Tuning a nanobody against an archaeal Fe-S cluster protein

The starting design is a 114-residue nanobody, modelled with its three binding loops (CDRs) and part of its framework against a strand-rich face of an Fe-S cluster protein from Archaea.

Target: MNSHDMYQEHVLDHFAHPRNKEHVKNANALASNVNPLCGDTIGIEIRVKEGVIKTIGFTGTGCAISQASASIITEFVKGKKISAVKRMTSDDVFDVIGVPVTNARKKCALLAFQTIRKALEGVV

Starting nanobody: QVQLVETGGGLVQPGGSLRLSCTASGFTFSLFFDTWYRQAPGKQRELVAVIYPDDGSTNYTDSVRGRFTISRDNTKNMVYLQMNSLKPEDTAVYYCNVNGGNSWGQGTQVTVSS

The predicted pose of the binder on its target:
């Protein structure tokens, strides 16, 4: 397996040109998280209106997979109903990222999504 | 494990003021944001105010904008909520949250009543 099969062009683009890496004006749902194994950090800020994610952003530092996943997942959930996002599974996240994820990298790949779910707890 | 203690609540008349304080014990530095939430009886917890430690900027829910001020004292590791022009609708238990964490204190009751 060559390096391109490990990092699809989609993932490399999101790592090099992250989307939604910014503070969110008028955020009403916020959470942060850390991956204790590698020290990756993420803050998630969301503006929810009428059960829909209107704006979403992330901040923090981390490995290529965690940063690319944050960019990909925040772009994917923008405009979605929070009920649909709350029903997503880890497999859905891996499908959206579109790269094979080793057991060692699963936590890096899921950090952003888990933090989005945490931010949406109690939001209707 | 971080423990959070909210203080400064009480009973006030409409138009009054209160200053809430948040003390976090254990490890307490915020990287992302510190927040105040409130929860009225029978309602969901709602965000009230946020402060970002990186640039000191703040944001507020519309119902409190212009009346409440969130601030942080970095030397004391404390977060404050100055509440002015209080209304009966502000009656709730107020909770702080540091760095978007999972820990919650018992909160401090604010009651605005004539």
């Amino acid at each position: 397996m060559n390096s391109h099969d490990m990092y699809q062009e989609h993932v490399l683009d999101h790592f090099a040109h992250p989307r939604n890496k910014e503070h969110v004006k008028n955020a009403n749902a916020l959470a942060s998280n850390v991956n204790p194994l590698c020290g990756d950090t993420i803050g998630i800020e969301i503006r929810v209106k009428e059960g829909v994610i209107k704006t979403i952003g992330f901040t923090g530092t981390g490995c290529a997979i965690s940063q690319a996943s944050a960019s990909i997942i925040t772009e994917f959930v923008k405009g979605k109903k929070i009920s649909a996002v709350k029903r997503m599974t880890s497999d859905d996240v891996f499908d959206v990222i579109g790269v094979p994820v080793t057991n060692a990298r699963k936590k890096c790949a899921l950090l952003a999504f888990q933090t989005i779910r945490k931010a949406l707890e109690g939001v209707v | 494990q971080v423990q959070l203690v909210e203080t400064g609540g009480g009973l006030v008349q409409p138009g009054g003021s209160l200053r809430l304080s948040c003390t976090a014990s254990g490890f307490t530095f915020s990287l992302f944001f510190d927040t105040w939430y409130r929860q009225a009886p029978g309602k969901q917890r709602e965000l009230v105010a946020v402060i970002y430690p990186d640039d000191g900027s703040t944001n507020y829910t519309d119902s409190v904008r212009g009346r409440f001020t969130i601030s942080r004292d970095n030397t004391k590791n404390m977060v404050y909520l100055q509440m002015n022009s209080l209304k009966p609708e502000d009656t709730a238990v107020y909770y702080c949250n540091v760095n978007g964490g999972n820990s919650w204190g018992q909160g401090t009751q604010v009651t605005v009543s004539s």

Numbering is sequential along each chain, and residues are the nanobody's unless assigned to the target. In CDR1, F32 covers target S32, T41 to G43, T59 and G60, while F33 rests on target L30 and A31. In CDR2, Y52 hydrogen-bonds to target E45 and D54 to target H23. CDR3 bonds to target S32 through the backbones of N99 and G100, and to target K118 through N102.

All structures and binding effects here are computed estimates that experiments would have to confirm. Each mutant is built from and compared with the parent, the best design so far, beginning with this one.

What do Y52F and N59G do in CDR2?

Result: The pair is predicted to diminish binding, and no reliable pose emerges. Phenylalanine lacks the hydroxyl that Y52 offers target E45, while glycine removes a side chain that grazed target K25 to A27 and loosens the backbone. Either could matter.

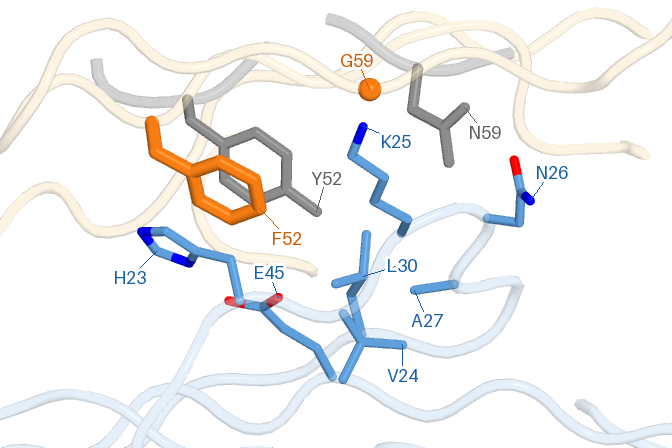
Y52F and N59G near target H23, N26 and E45, with old side chains gray, new ones orange and target residues blue. Throughout, dashed lines are the polar contacts of just the one model drawn; a bond that most other predictions lack is treated as absent in the text.

How do F33N, N99S and G101D fare together?

Result: Predicted binding falls sharply, leaving the placement uncertain. A small polar group replaces the ring on target L30 and A31, a plausible loss of hydrophobic contact. But CDR3 also changes beside target S32 and K118, so the cause is unresolved.

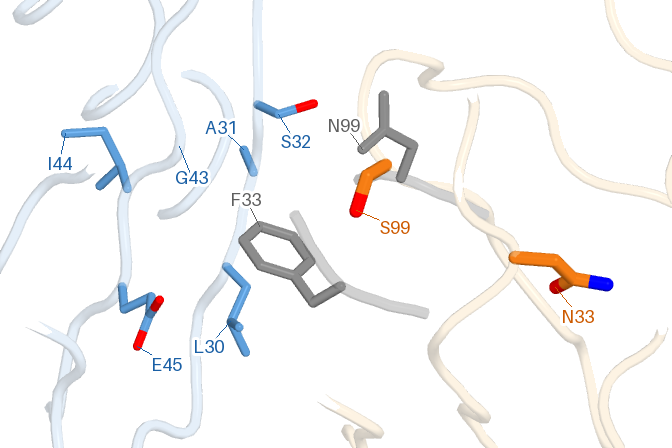
F33N and N99S, overlaid on the parent's pose, near target L30, A31 and S32.

What about F32M, D54N and G100N?

Result: These are predicted to diminish binding. With no dependable pose, we can only consider what is disturbed: the ring over target T41 to G43, the charge beside target H23, and a flexible glycine whose backbone pairs with target S32.

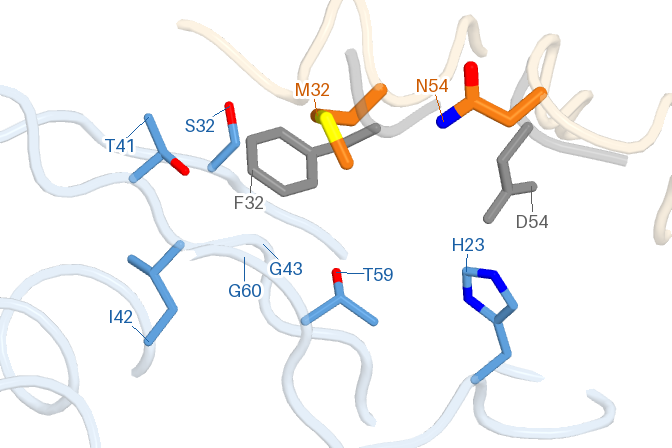
F32M and D54N, overlaid on the parent's pose, near target H23, T41 and T59.

What happens when F33L accompanies Y52F?

Result: A large drop in binding is predicted, with no settled pose. Leucine stays hydrophobic but gives up the flat ring against target L30 and A31, and position 52 again loses its hydroxyl for target E45. The steeper fall than with Y52F and N59G suggests, without proving, that position 33 is sensitive.

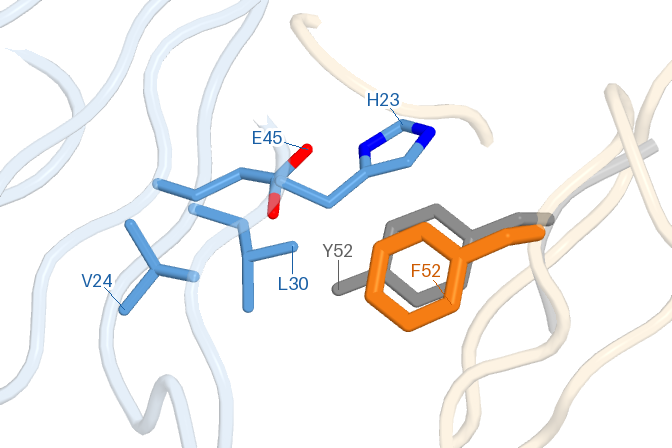
Y52F, overlaid on the parent's pose, near target H23 and E45.

What does F33R do alone?

Result: It is predicted to diminish binding greatly, and the nanobody cannot be placed with confidence. Although acidic target E45 is nearby, a flexible, charged side chain seems a poor replacement for a ring on nonpolar target L30 and A31.

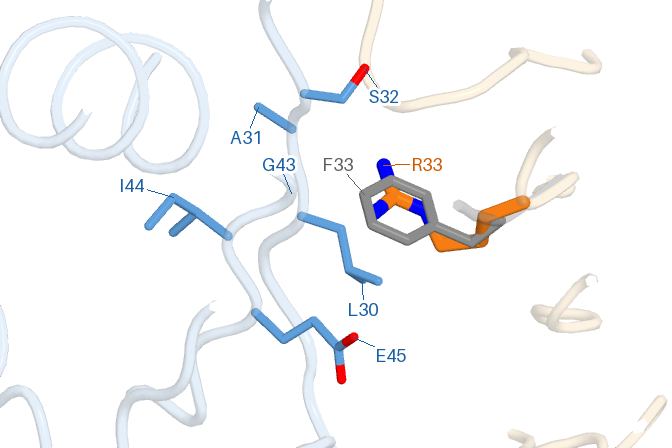
F33R, overlaid on the parent's pose, near target L30, A31 and E45.

And F33Y?

Result: Predicted binding is about the same, so the parent stays. Tyrosine keeps the ring's contacts, extends to target S32 and G43, and hydrogen-bonds to target E45 and the target I44 backbone. However, the pose shifts and F32 leaves target T41 to G43, which may cancel the gains.

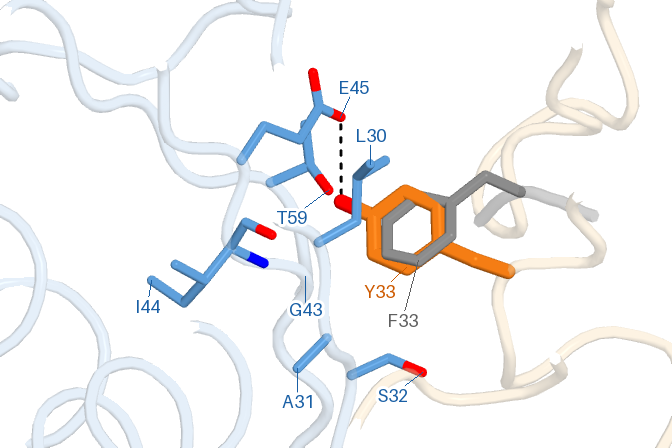
F33Y near target L30, I44 and E45.

What if F33Y is paired with Y52R?

Result: The combination is predicted to boost binding and becomes the parent. R52 keeps tyrosine's contact with target H23 and turns the hydrogen bond to target E45 into a salt bridge, while Y33 bonds to that same glutamate. V50 gains contact with target L30, though F32 again leaves target T41 to G43. Since F33Y alone was neutral, the improvement points to arginine, at least alongside Y33.

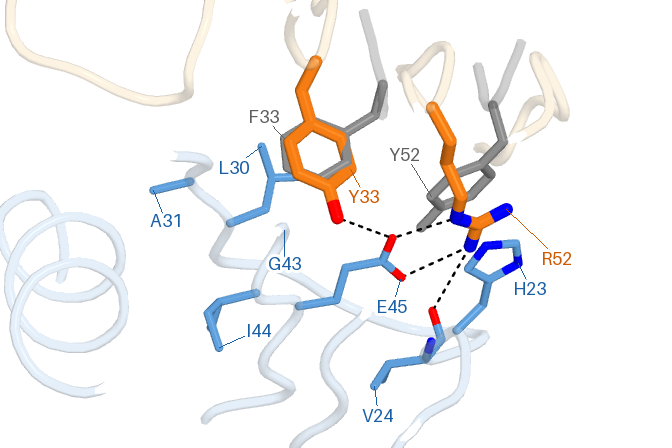
F33Y and Y52R near target H23, L30 and E45.

How does this parent respond to Y33L, N99Y and G101L?

Result: Modelled binding is much weaker, and no convincing pose remains. Leucine cannot reproduce Y33's bond to target E45, and a bulky ring replaces N99, which now bonds closely with target S32. G101 had no steady contact to lose, but leucine could constrain the loop.

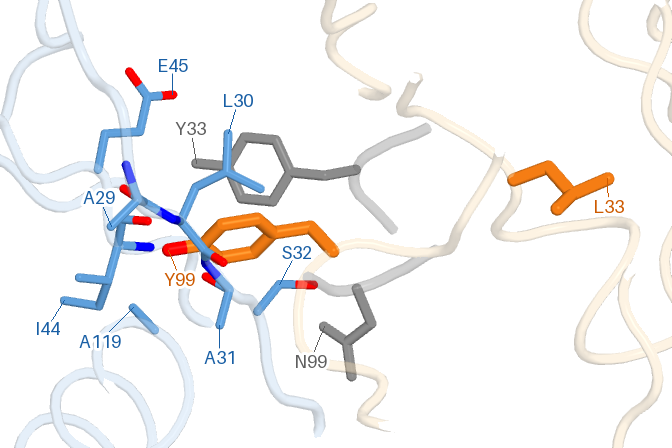
Y33L and N99Y, overlaid on the parent's pose, near target L30, S32 and E45.

What comes of F32Y with N59Y?

Result: Little change in binding is predicted, and neither is kept. Position 32 only skims the target with either ring. Y59 trades a hydrogen bond to the target K25 backbone for contact with target N26, apparently an even exchange.

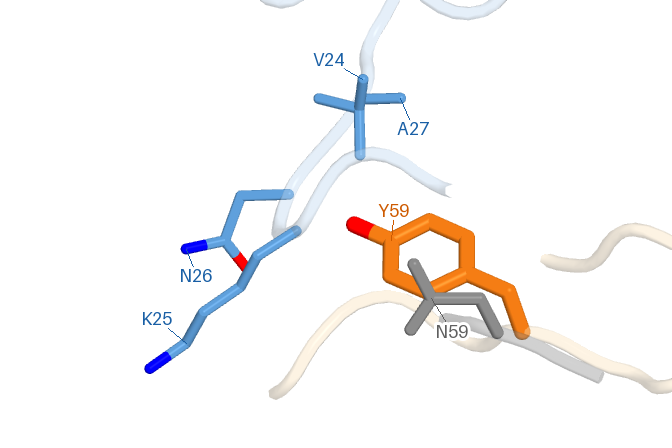
N59Y near target K25 and N26.

What about Y33R, R52S and S57R?

Result: The trio is predicted to diminish binding severely, with no trustworthy pose. Both existing partners of target E45 are replaced, and serine is too short and uncharged to stand in for R52. The new arginines, one at a position that merely brushed target H23, apparently cannot compensate.

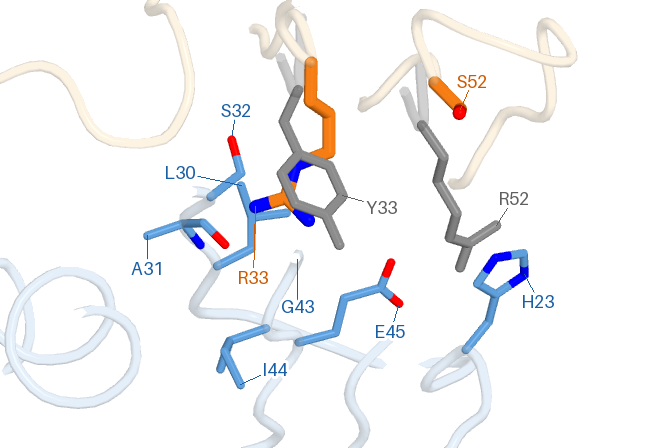
Y33R and R52S, overlaid on the parent's pose, near target H23, L30 and E45.

How do D54N and N59S affect CDR2?

Result: Binding is expected to weaken. D54 bonded to target H23 and touched target T59, and N59 bonded to the target K25 backbone, but neither replacement holds a steady contact. R52 picks up a bond to target H23, seemingly not enough. Aspartate's charge may suit that histidine, though the substitutions are not tested separately.

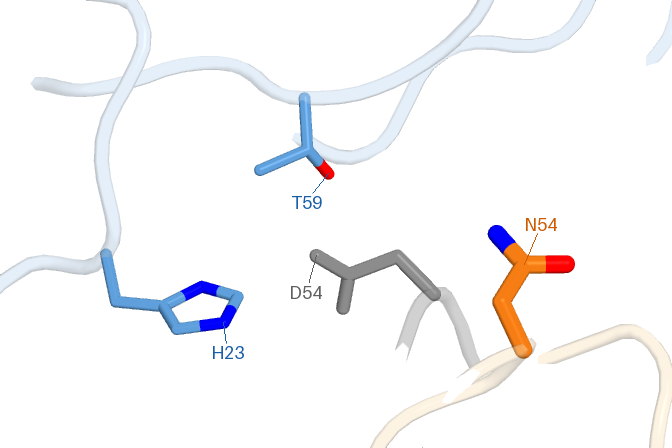
D54N near target H23 and T59.

What does Y33I do by itself?

Result: It is predicted to diminish binding substantially. Isoleucine still touches target L30, S32 and G43, and its backbone bonds to target S32, but it loses target A31 and E45. The pose shifts and N99 lets go of target S32. Hydrophobicity alone seems insufficient here, and the ring's shape probably helps seat the nanobody.

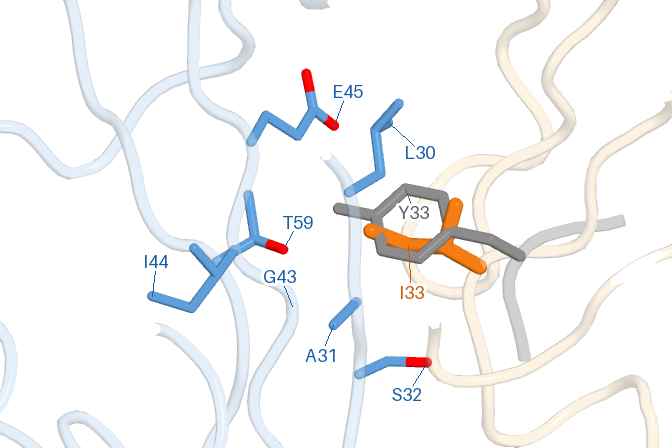
Y33I near target L30, S32 and E45.

What about Y33W with N99L?

Result: The prediction is for far weaker binding, with no clear pose. Tryptophan is aromatic but may be too large for Y33's place between target L30 and E45. Leucine also removes the amide that N99 offers target S32, so tryptophan cannot be judged alone.

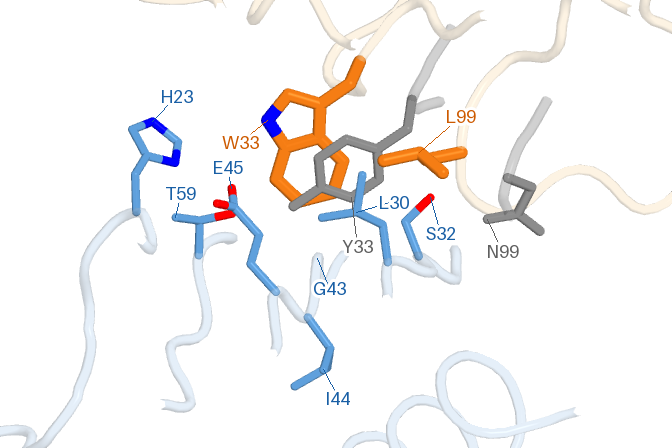
Y33W and N99L near target L30, S32 and E45.

Does N102S matter in CDR3?

Result: Predicted binding is essentially unchanged, and the parent stands. N102 by now only grazes target E121, and serine makes no steady contact, so there is probably little to lose.

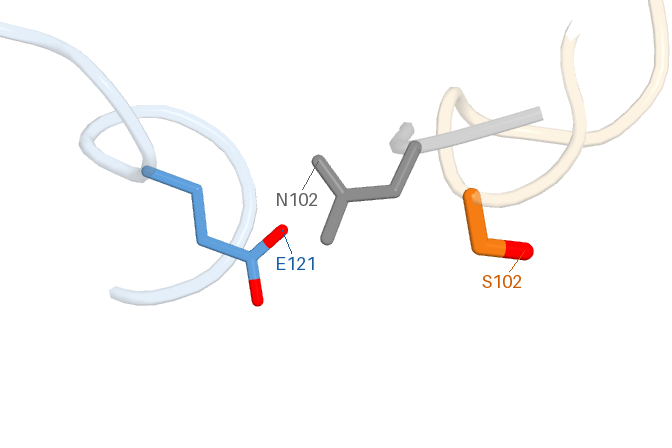
N102S near target E121.

How do Y33N, D55E and N59P fare?

Result: They are predicted to diminish binding heavily, and the pose becomes unreliable. The ring on target L30 and A31 disappears, and proline cannot donate N59's hydrogen bond to target K25. D55 had only a glancing contact with target H23. Ring loss fits the earlier results but is not isolated here.

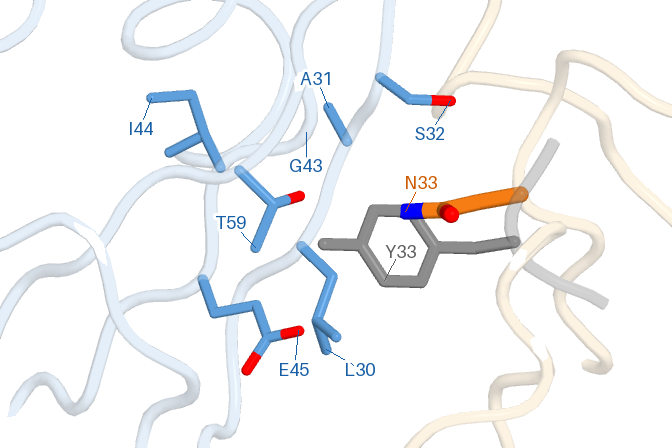
Y33N near target L30, A31 and E45.

What happens with N59L, G101P and N102S?

Result: This mutant is predicted to boost binding, and all three substitutions carry forward. L59 exchanges the bond to target K25 for nonpolar contact with target A27. Where glycine made no steady contact, P101 rests against target K118 and A119 and may stiffen CDR3. N99 moves from target S32 to a backbone bond with target K118. N102S was neutral alone, so the other two are likelier contributors, though their shares are unknown.

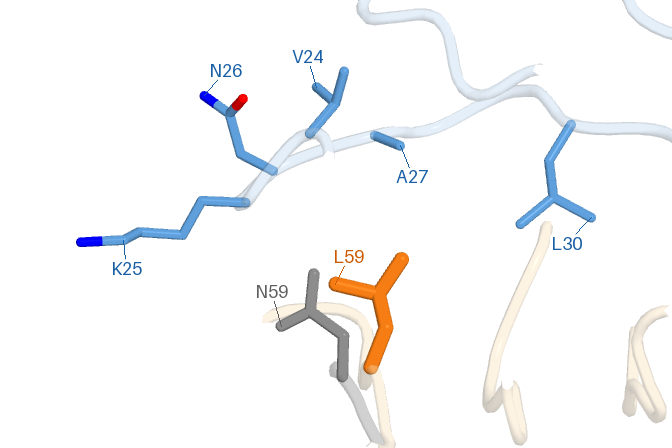
N59L near target K25, N26 and A27.

What does L31Y do in CDR1?

Result: A large boost in binding is predicted, making this the new parent. Leucine only brushed target T41. Tyrosine lies against target T41, I42 and G60, hydrogen-bonds to target T59 and the target G60 backbone, and bonds through its own backbone to target S32. A ring with a polar tip seems well suited to this patch, which F32 covered at the start. Nearby, F29 takes over target V34 from F32, and N99 regains target S32, while P101 slips away from target K118 and A119.

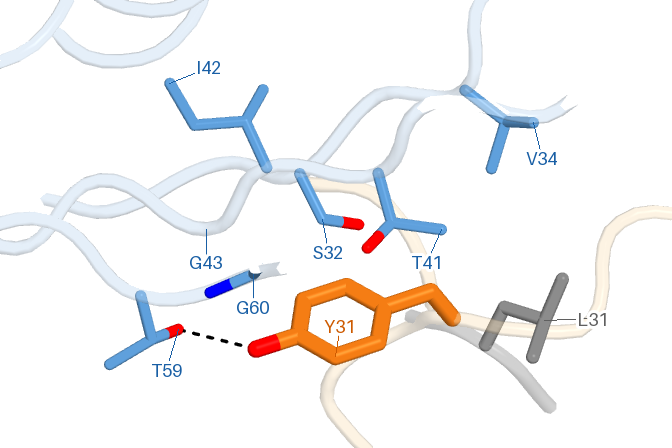
L31Y near target S32, T41, T59 and G60.

That mutant is the best overall. It carries L31Y, F33Y, Y52R, N59L, G101P and N102S, has a confidently modelled interface, and is predicted to bind far better than the starting design.

Final nanobody: QVQLVETGGGLVQPGGSLRLSCTASGFTFSYFYDTWYRQAPGKQRELVAVIRPDDGSTLYTDSVRGRFTISRDNTKNMVYLQMNSLKPEDTAVYYCNVNGPSSWGQGTQVTVSS

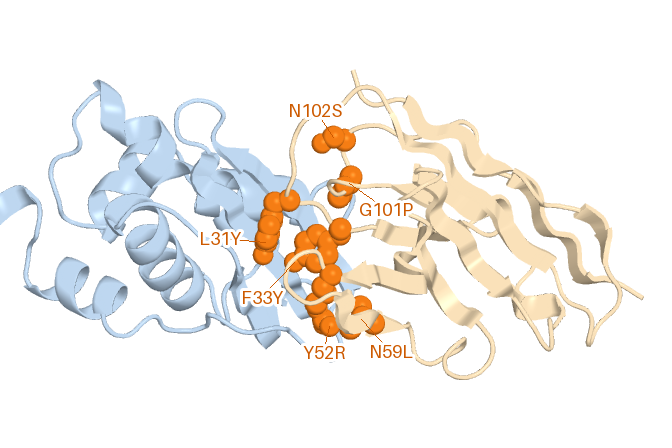
The final complex, with the target pale blue, the nanobody pale orange and substituted side chains as orange spheres.

For this target, the predictions favor two aromatic anchors in CDR1. Tyrosine at 31 supplies both packing and hydrogen bonds around target T41, T59 and G60. Position 33 wants phenylalanine or tyrosine over target L30 and A31, with tyrosine also bonding to target E45. Arginine at 52 complements that glutamate's charge.

Around this core, the models support keeping D54 for target H23, N99 for target S32 and K118, and nonpolar L47 and V50 against target L30, though none is tested alone. L59 and P101 are favored as a set with S102, while positions 32 and 102 tolerate conservative changes. Above all, avoid losing the ring at 33: arginine and isoleucine each sharply weaken predicted binding alone, and every combination with leucine, asparagine or the larger tryptophan there also fares badly.